# Mutational analysis of a nanobody designed against Buchnera CyaY

The target is the iron-sulfur cluster assembly protein CyaY from Buchnera, a bacterial relative of frataxin. The site consists of strand residues together with neighbouring loops. All structures and binding effects described here are computational predictions, not experimental measurements.

Target sequence: MKKKLNTKKENNNFYILVNDLFLKIEDNLNLYENEIDIDYEIQDYVMTITFSNKTLIIINKQEPLQQIWLATMQNGYHFDYKNNQWICNRSNKNFWEIFENACSIQSNKDLIFCKK

Starting nanobody (VHH) sequence: QVQLVESGGGSVQAGGSLRLSCAASGRTFSRLHMAWFRQAPGKERENVAVILSGDGTTYYAESVKGRFTISRDNAKNTVYLQMNSLKPEDTAVYYCAAKKAPLIGINDPEFYDYWGQGTQVTVSS

Structure prediction before any mutation:
């Protein structure tokens, strides 16, 4: 007999995936702390990254939509989790493609992130 | 609270020039980031140029770089788009837009708070 999906279990899984993403973002930013002048802070699943040129990146969860939202200097993006990845719902690009590019532009450095 | 009114659109031959103006009402013009967007038939609205409040830093879409110049006059509450070397591909409705800080989403229409009604630019070959 198949178990029915539990909405609370799905919400807990979403939080696990979001937490994992935020930890990986922190790890990558910390790898470059001696090469780029950035500051970041996290409060209630909202990460704000400030670059030396005063531009921002903001990342947050949207629990009712089960999405991650990313705002870069240039554009905003909405990501769904599918196929074990965070995928932009408009472009079908992976989160790391978009985030890595935005960080590189805003830091004026070629950044390569470890996505695992 | 802020109203934007575009003018200066029209028809011109390829290679020609036009200057668009956007008059803003309201006391906060100098604190607003200003932009021009355009929308061709059947296409999505796209950013053309941005001029920041404060130091007046400018950004341009690659397709118009070197041909278009955005500027602002805070005393007149007006932003301009000088369009040179016009091409048929520049044919669109041009919109003036404004946003408040912070400096995010400058190319994305969803991040802009105030919009004009648009002015038509037609470039014939």
């Amino acid at each position: 007999m198949k178990k029915k999906l539990n909405t609370k279990k799905e919400n807990n899984n979403f939080y696990i995936l979001v937490n994992d993403l935020f930890l990986k973002i922190e790890d990558n930013l910390n790898l470059y702390e001696n090469e780029i002048d950035i500051d970041y802070e996290i409060q209630d699943y909202v990460m704000t990254i400030t670059f030396s040129n005063k531009t921002l990146i903001i990342i947050n969860k949207q629990e009712p939509l089960q999405q991650i939202w990313l705002a870069t200097m240039q554009n905003g993006y909405h990501f769904d989790y599918k196929n074990n990845q965070w995928i932009c719902n408009r472009s079908n690009k992976n989160f790391w493609e978009i985030f890595e590019n935005a960080c590189s532009i805003q830091s004026n450095k070629d950044l390569i992130f470890c996505k695992k | 609270q802020v109203q934007l009114v575009e003018s200066g659109g029209g028809s011109v031959q390829a290679g020609g020039s036009l200057r668009l103006s956007c008059a803003a009402s309201g006391r906060t013009f100098s604190r607003l980031h200003m932009a021009w967007f355009r929308q061709a038939p059947g296409k999505e609205r796209e950013n053309v140029a941005v001029i920041l409040s404060g130091d007046g830093t400018t950004y341009y879409a690659e397709s118009v770089k070197g041909r278009f110049t955005i500027s602002r006059d805070n005393a007149k509450n007006t932003v301009y788009l000088q369009m040179n070397s016009l091409k048929p591909e520049d044919t669109a409705v041009y919109y003036c837009a404004a946003k408040k800080a912070p400096l995010i989403g400058i190319n994305d229409p969803e991040f802009y708070d105030y919009w004009g009604q648009g002015t038509q630019v037609t470039v014939s070959s």

Residues are numbered sequentially along each chain, not by an antibody scheme. On the target, the site includes L56, I58, A71 and G76 in strands, and T72, M73, Q74, N75 and R90 in loops.

The starting binder engages mainly through CDR3, whose residues 103 to 108 and F111 lie against the target. Binder Y59 in CDR2 rests on target M73, and framework E44 forms a salt bridge with target R90. Each variant is built on and compared with the template, meaning the best design up to that point.

## 1. L103F/N107Q/D108H

If the binder takes on L103F/N107Q/D108H, its engagement with the target will likely be severely impaired. In the template, these CDR3 residues all make contact: L103 packs against target T55, N107 pairs its backbone with target Q74, and D108 hydrogen-bonds to the backbone of target G76. The variant has no reliable pose. Each new side chain is larger and may crowd the loop, but the effects cannot be separated.

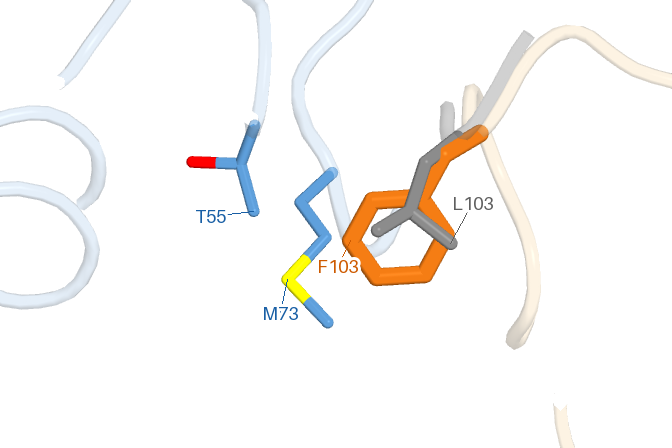
L103F near target T55 and M73, with the variant laid onto the template's pose and the old side chain in gray, the new one in orange and target residues in blue. The close-ups each come from a single predicted structure, whose polar contacts are dashed; the text goes by what most predictions agree on, which may be fewer bonds.

## 2. N107P/D108F

The predicted effect of N107P/D108F is a large reduction in binding, and the variant cannot be placed with confidence. Proline restricts the backbone and removes its amide hydrogen where the binder pairs with target Q74. Phenylalanine has no side-chain group to hydrogen-bond with target G76. Either change could account for the loss.

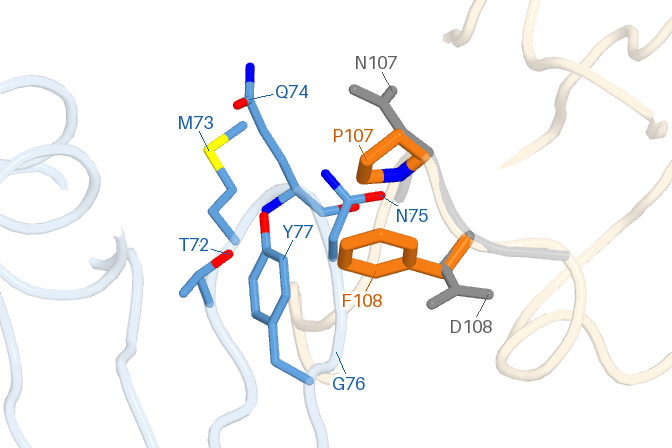
N107P and D108F beside target T72 to Y77, with the variant laid onto the template's pose.

## 3. Y59F/I106A/D108S

In silico, the affinity of Y59F/I106A/D108S falls far below that of the template. Binder Y59 and I106 both pack against target M73 in the template, whereas the variant has no dependable binding mode. Alanine gives up most of the nonpolar surface at 106, serine shortens the reach toward target G76, and phenylalanine drops the hydroxyl at 59. Smaller side chains thus offer no easy alternative, although none is tested alone here.

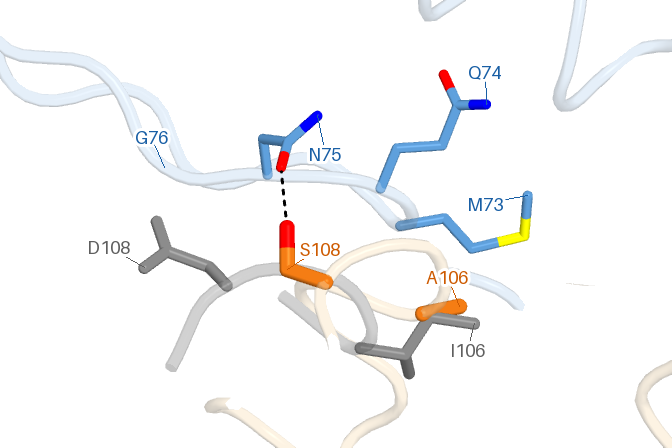
I106A and D108S beside target M73, Q74, N75 and G76.

## 4. L103Q

With L103Q, engagement with the target will likely be preserved at about the same level, and the template is retained. Leucine packs against target T55, while glutamine only grazes target K54, T55, L56 and M73. Trading that packing for a polar side chain has little apparent cost, which suggests that position 103 is peripheral.

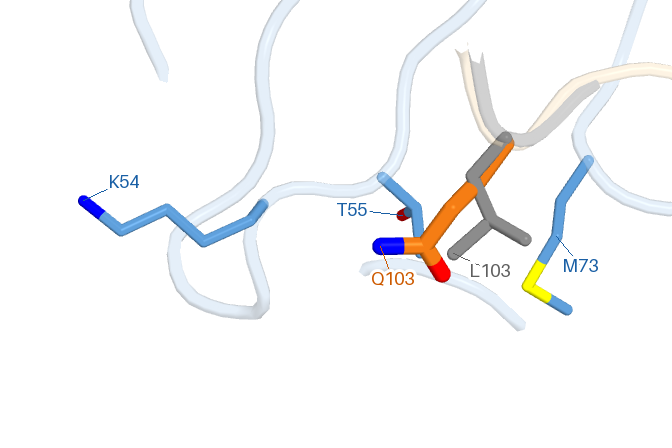
L103Q near target K54, T55 and M73.

## 5. P102R/N107D/E110D

What P102R/N107D/E110D does, by prediction, is sharply reduce binding. In the template, binder P102 just brushes target L56, E110 has no stable contact, and N107 lies along target Q74. No trustworthy pose emerges for the variant. Losing proline may loosen CDR3, and the new charges at 102 and 107 may be poorly accommodated, but the cause is unresolved.

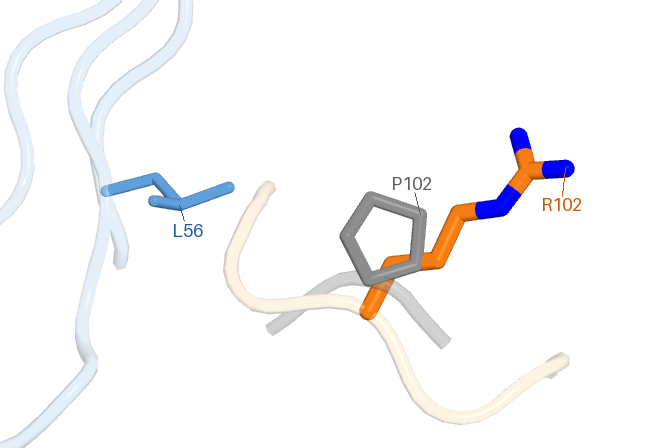
P102R near target L56, with the variant laid onto the template's pose.

## 6. I106H/N107T/D108Y

The computed affinity of I106H/N107T/D108Y declines steeply relative to the template, and its position on the target is uncertain. These mutations replace the binder segment that runs along target M73 to G76. Histidine is a more polar partner for M73, threonine branches close to the paired backbone, and tyrosine is much bulkier than aspartate. Together they probably disturb the fit of this segment.

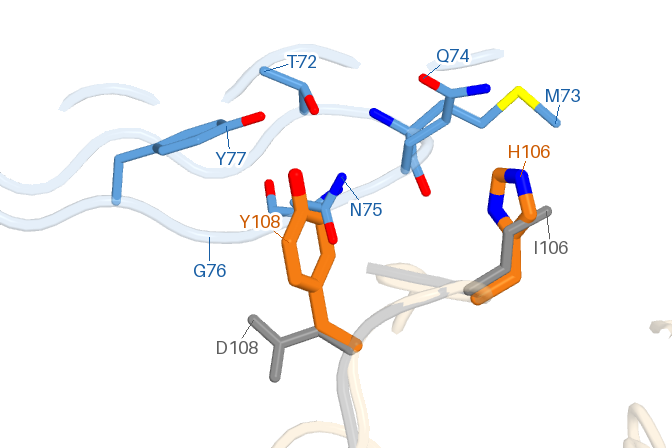
I106H and D108Y beside target T72 to Y77, with the variant laid onto the template's pose.

## 7. Y59L

If the binder carries Y59L, its engagement will likely be much weaker. This single CDR2 mutation removes the aromatic ring that rests on target M73 and leaves no well-defined pose. Methionine often packs favorably against aromatic rings. Leucine is nonpolar but shorter and not flat, so hydrophobicity alone appears insufficient here.

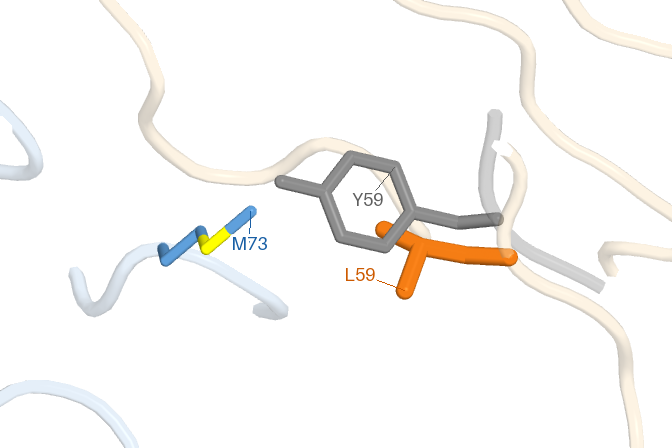
Y59L near target M73.

## 8. G105H/I106Y/N107A

G105H/I106Y/N107A is expected to reduce binding drastically. In the template, binder residues 105 to 107 form backbone hydrogen bonds with target T72 to Q74, and the variant shows no convincing replacement for this arrangement. Glycine permits a close approach that histidine may block. Tyrosine also adds bulk beside target M73, and alanine offers less surface to target Q74.

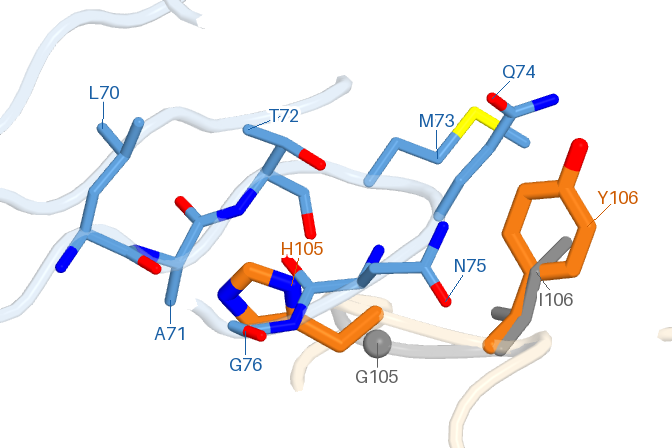
G105H and I106Y beside target L70 to G76, with the variant laid onto the template's pose.

## 9. K100T/I104V

In silico, the affinity of K100T/I104V improves over the template, and both mutations are carried forward. Binder I104 packs against target L56, A71 and T72, and valine keeps these contacts while adding I58. The slightly smaller branched side chain may seat better in this largely nonpolar patch. Position 100 has no persistent contact as lysine or threonine, but it could act indirectly, so the gain belongs to the pair.

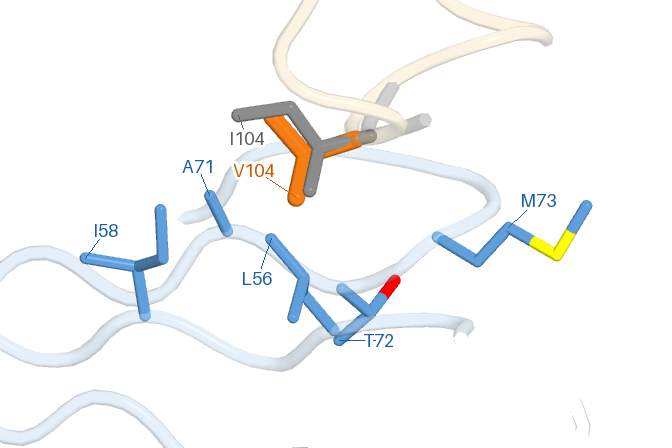
I104V among target L56, I58, A71, T72 and M73.

## 10. Y59M/V104F

If the new template takes on Y59M/V104F, its engagement will likely be greatly impaired. The variant lacks a reliable pose. Phenylalanine may be too large for the space valine occupies among target L56, I58, A71 and T72. However, methionine also removes the ring against target M73, and Y59L suggests that such a change could be enough by itself.

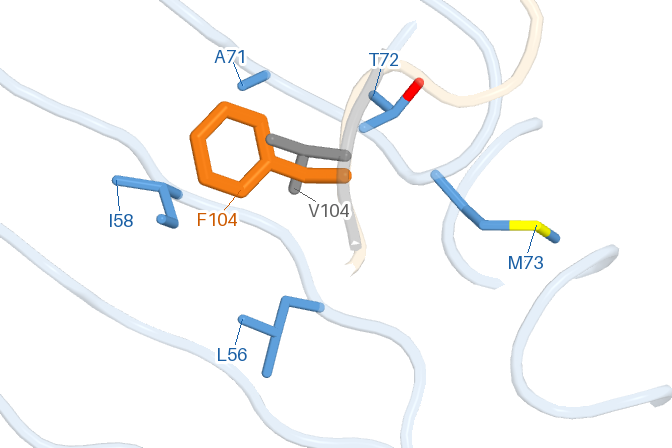
V104F among target L56, I58, A71, T72 and M73.

## 11. R31S/S53Y/G54D

The predicted effect of R31S/S53Y/G54D is to boost binding, and this variant becomes the template. Position 31 in CDR1 and positions 53 and 54 in CDR2 make no lasting target contact before or after mutation, so contacts do not explain the gain. Altered loop conformation or a more negative net charge are possible causes.

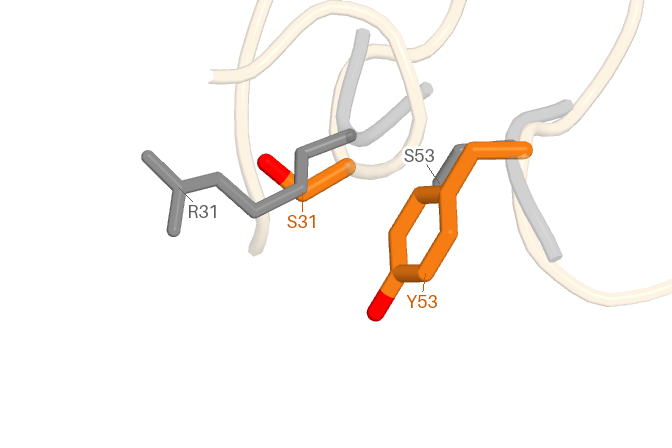
R31S and S53Y, with no target residue close enough to be drawn.

## 12. N107R

The modelled affinity of N107R is far lower than that of the template. Arginine nevertheless keeps the backbone pairing and packing with target Q74 and adds a hydrogen bond to it, while binder L103 gains packing against target T55. These contacts do not account for the decline. A long, charged side chain may fit this position less well than a compact, neutral amide.

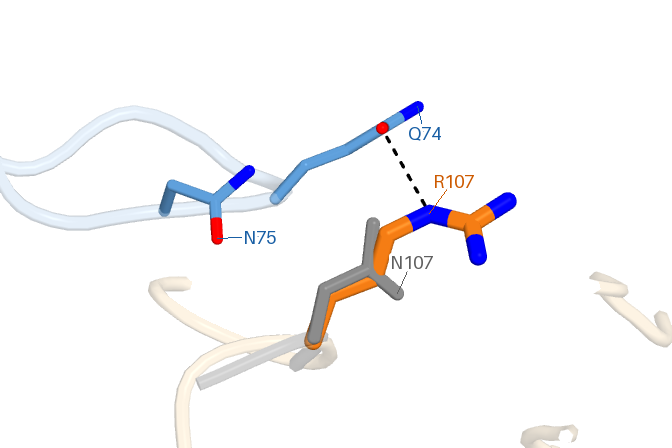
N107R beside target Q74 and N75.

## 13. A101D

With A101D, engagement with the target will likely be enhanced, and the mutation joins the template. Neither alanine nor aspartate at this CDR3 position touches the target consistently. The single mutation isolates the benefit but not its mechanism. Aspartate might stabilize the loop or act through longer-range electrostatics.

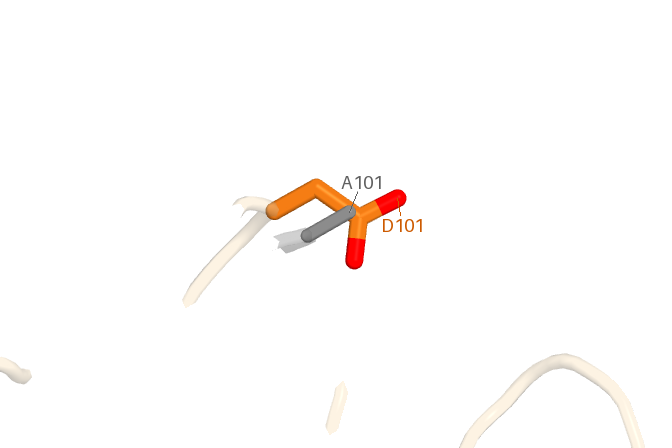
A101D, with no target residue close enough to be drawn.

## 14. Y59E

What Y59E does in the model is reduce binding substantially. Glutamate loses the packing against target M73 and instead hydrogen-bonds to target Q74, to which binder N107 also gains a hydrogen bond. The new polar contacts apparently fail to compensate. As with Y59L, the result points to the value of tyrosine's ring against methionine.

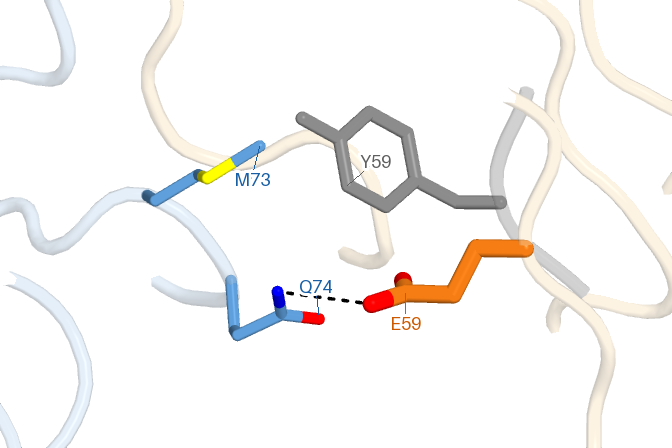
Y59E near target M73 and Q74.

## 15. Y59K/G105L/I106V

In silico, the affinity of Y59K/G105L/I106V drops well below that of the template, and no pose is predicted with confidence. All of these binder positions contact target M73 in the template. Lysine removes the ring, leucine adds bulk where the backbones meet, and valine shortens the packing side chain. Their individual contributions remain unknown.

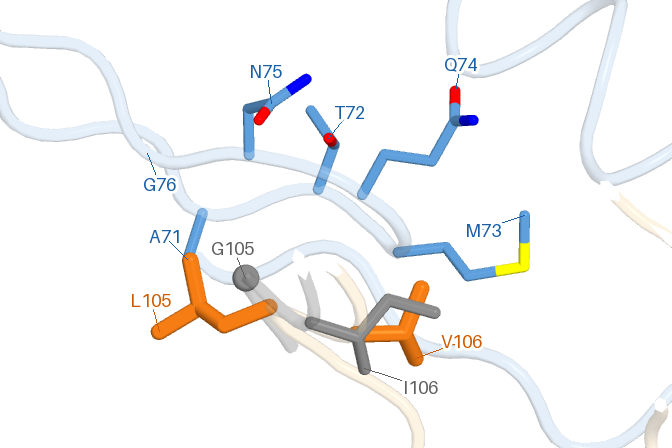
G105L and I106V beside target A71 to G76.

## Final design and target preferences

The best design is the variant from section 13, which carries R31S/S53Y/G54D/K100T/A101D/I104V. Its predicted binding is far better than that of the starting nanobody, and its interface is modelled with confidence.

Final sequence: QVQLVESGGGSVQAGGSLRLSCAASGRTFSSLHMAWFRQAPGKERENVAVILYDDGTTYYAESVKGRFTISRDNAKNTVYLQMNSLKPEDTAVYYCAAKTDPLVGINDPEFYDYWGQGTQVTVSS

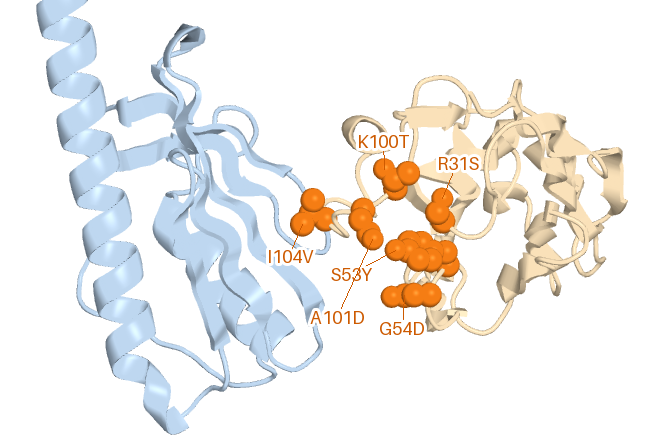
The whole final complex, with the target in pale blue, the binder in pale orange and side chains that differ from the start as orange spheres.

Of the retained mutations, only I104V makes steady contact with the target, yet neighbouring contacts differ from the start. Binder P102 now packs against target I58, L103 against M73, and D108 against N75. Target R90 forms its salt bridge with binder E110 in place of E44.

The predictions favor a binder that pairs its CDR3 backbone with target T72 to Q74 through G105, I106 and N107, with D108 hydrogen-bonding to target G76. They favor tyrosine at 59 and isoleucine at 106 against target M73, and a small branched nonpolar residue at 104 against target L56, I58, A71 and T72. Binder F111 covers target A71 and G76, though it is never varied. Position 103 tolerates glutamine, and changes outside the contact surface, including A101D, can improve predicted binding.

The changes to avoid are nonaromatic residues at 59, arginine at 107 and, less certainly, bulk at 104 or 105. Every variant that alters residues 105 to 108 fares much worse, although most combine several mutations. The predictions therefore favor keeping that segment intact, and additional hydrogen bonds to target Q74 are not in themselves a sign of improvement.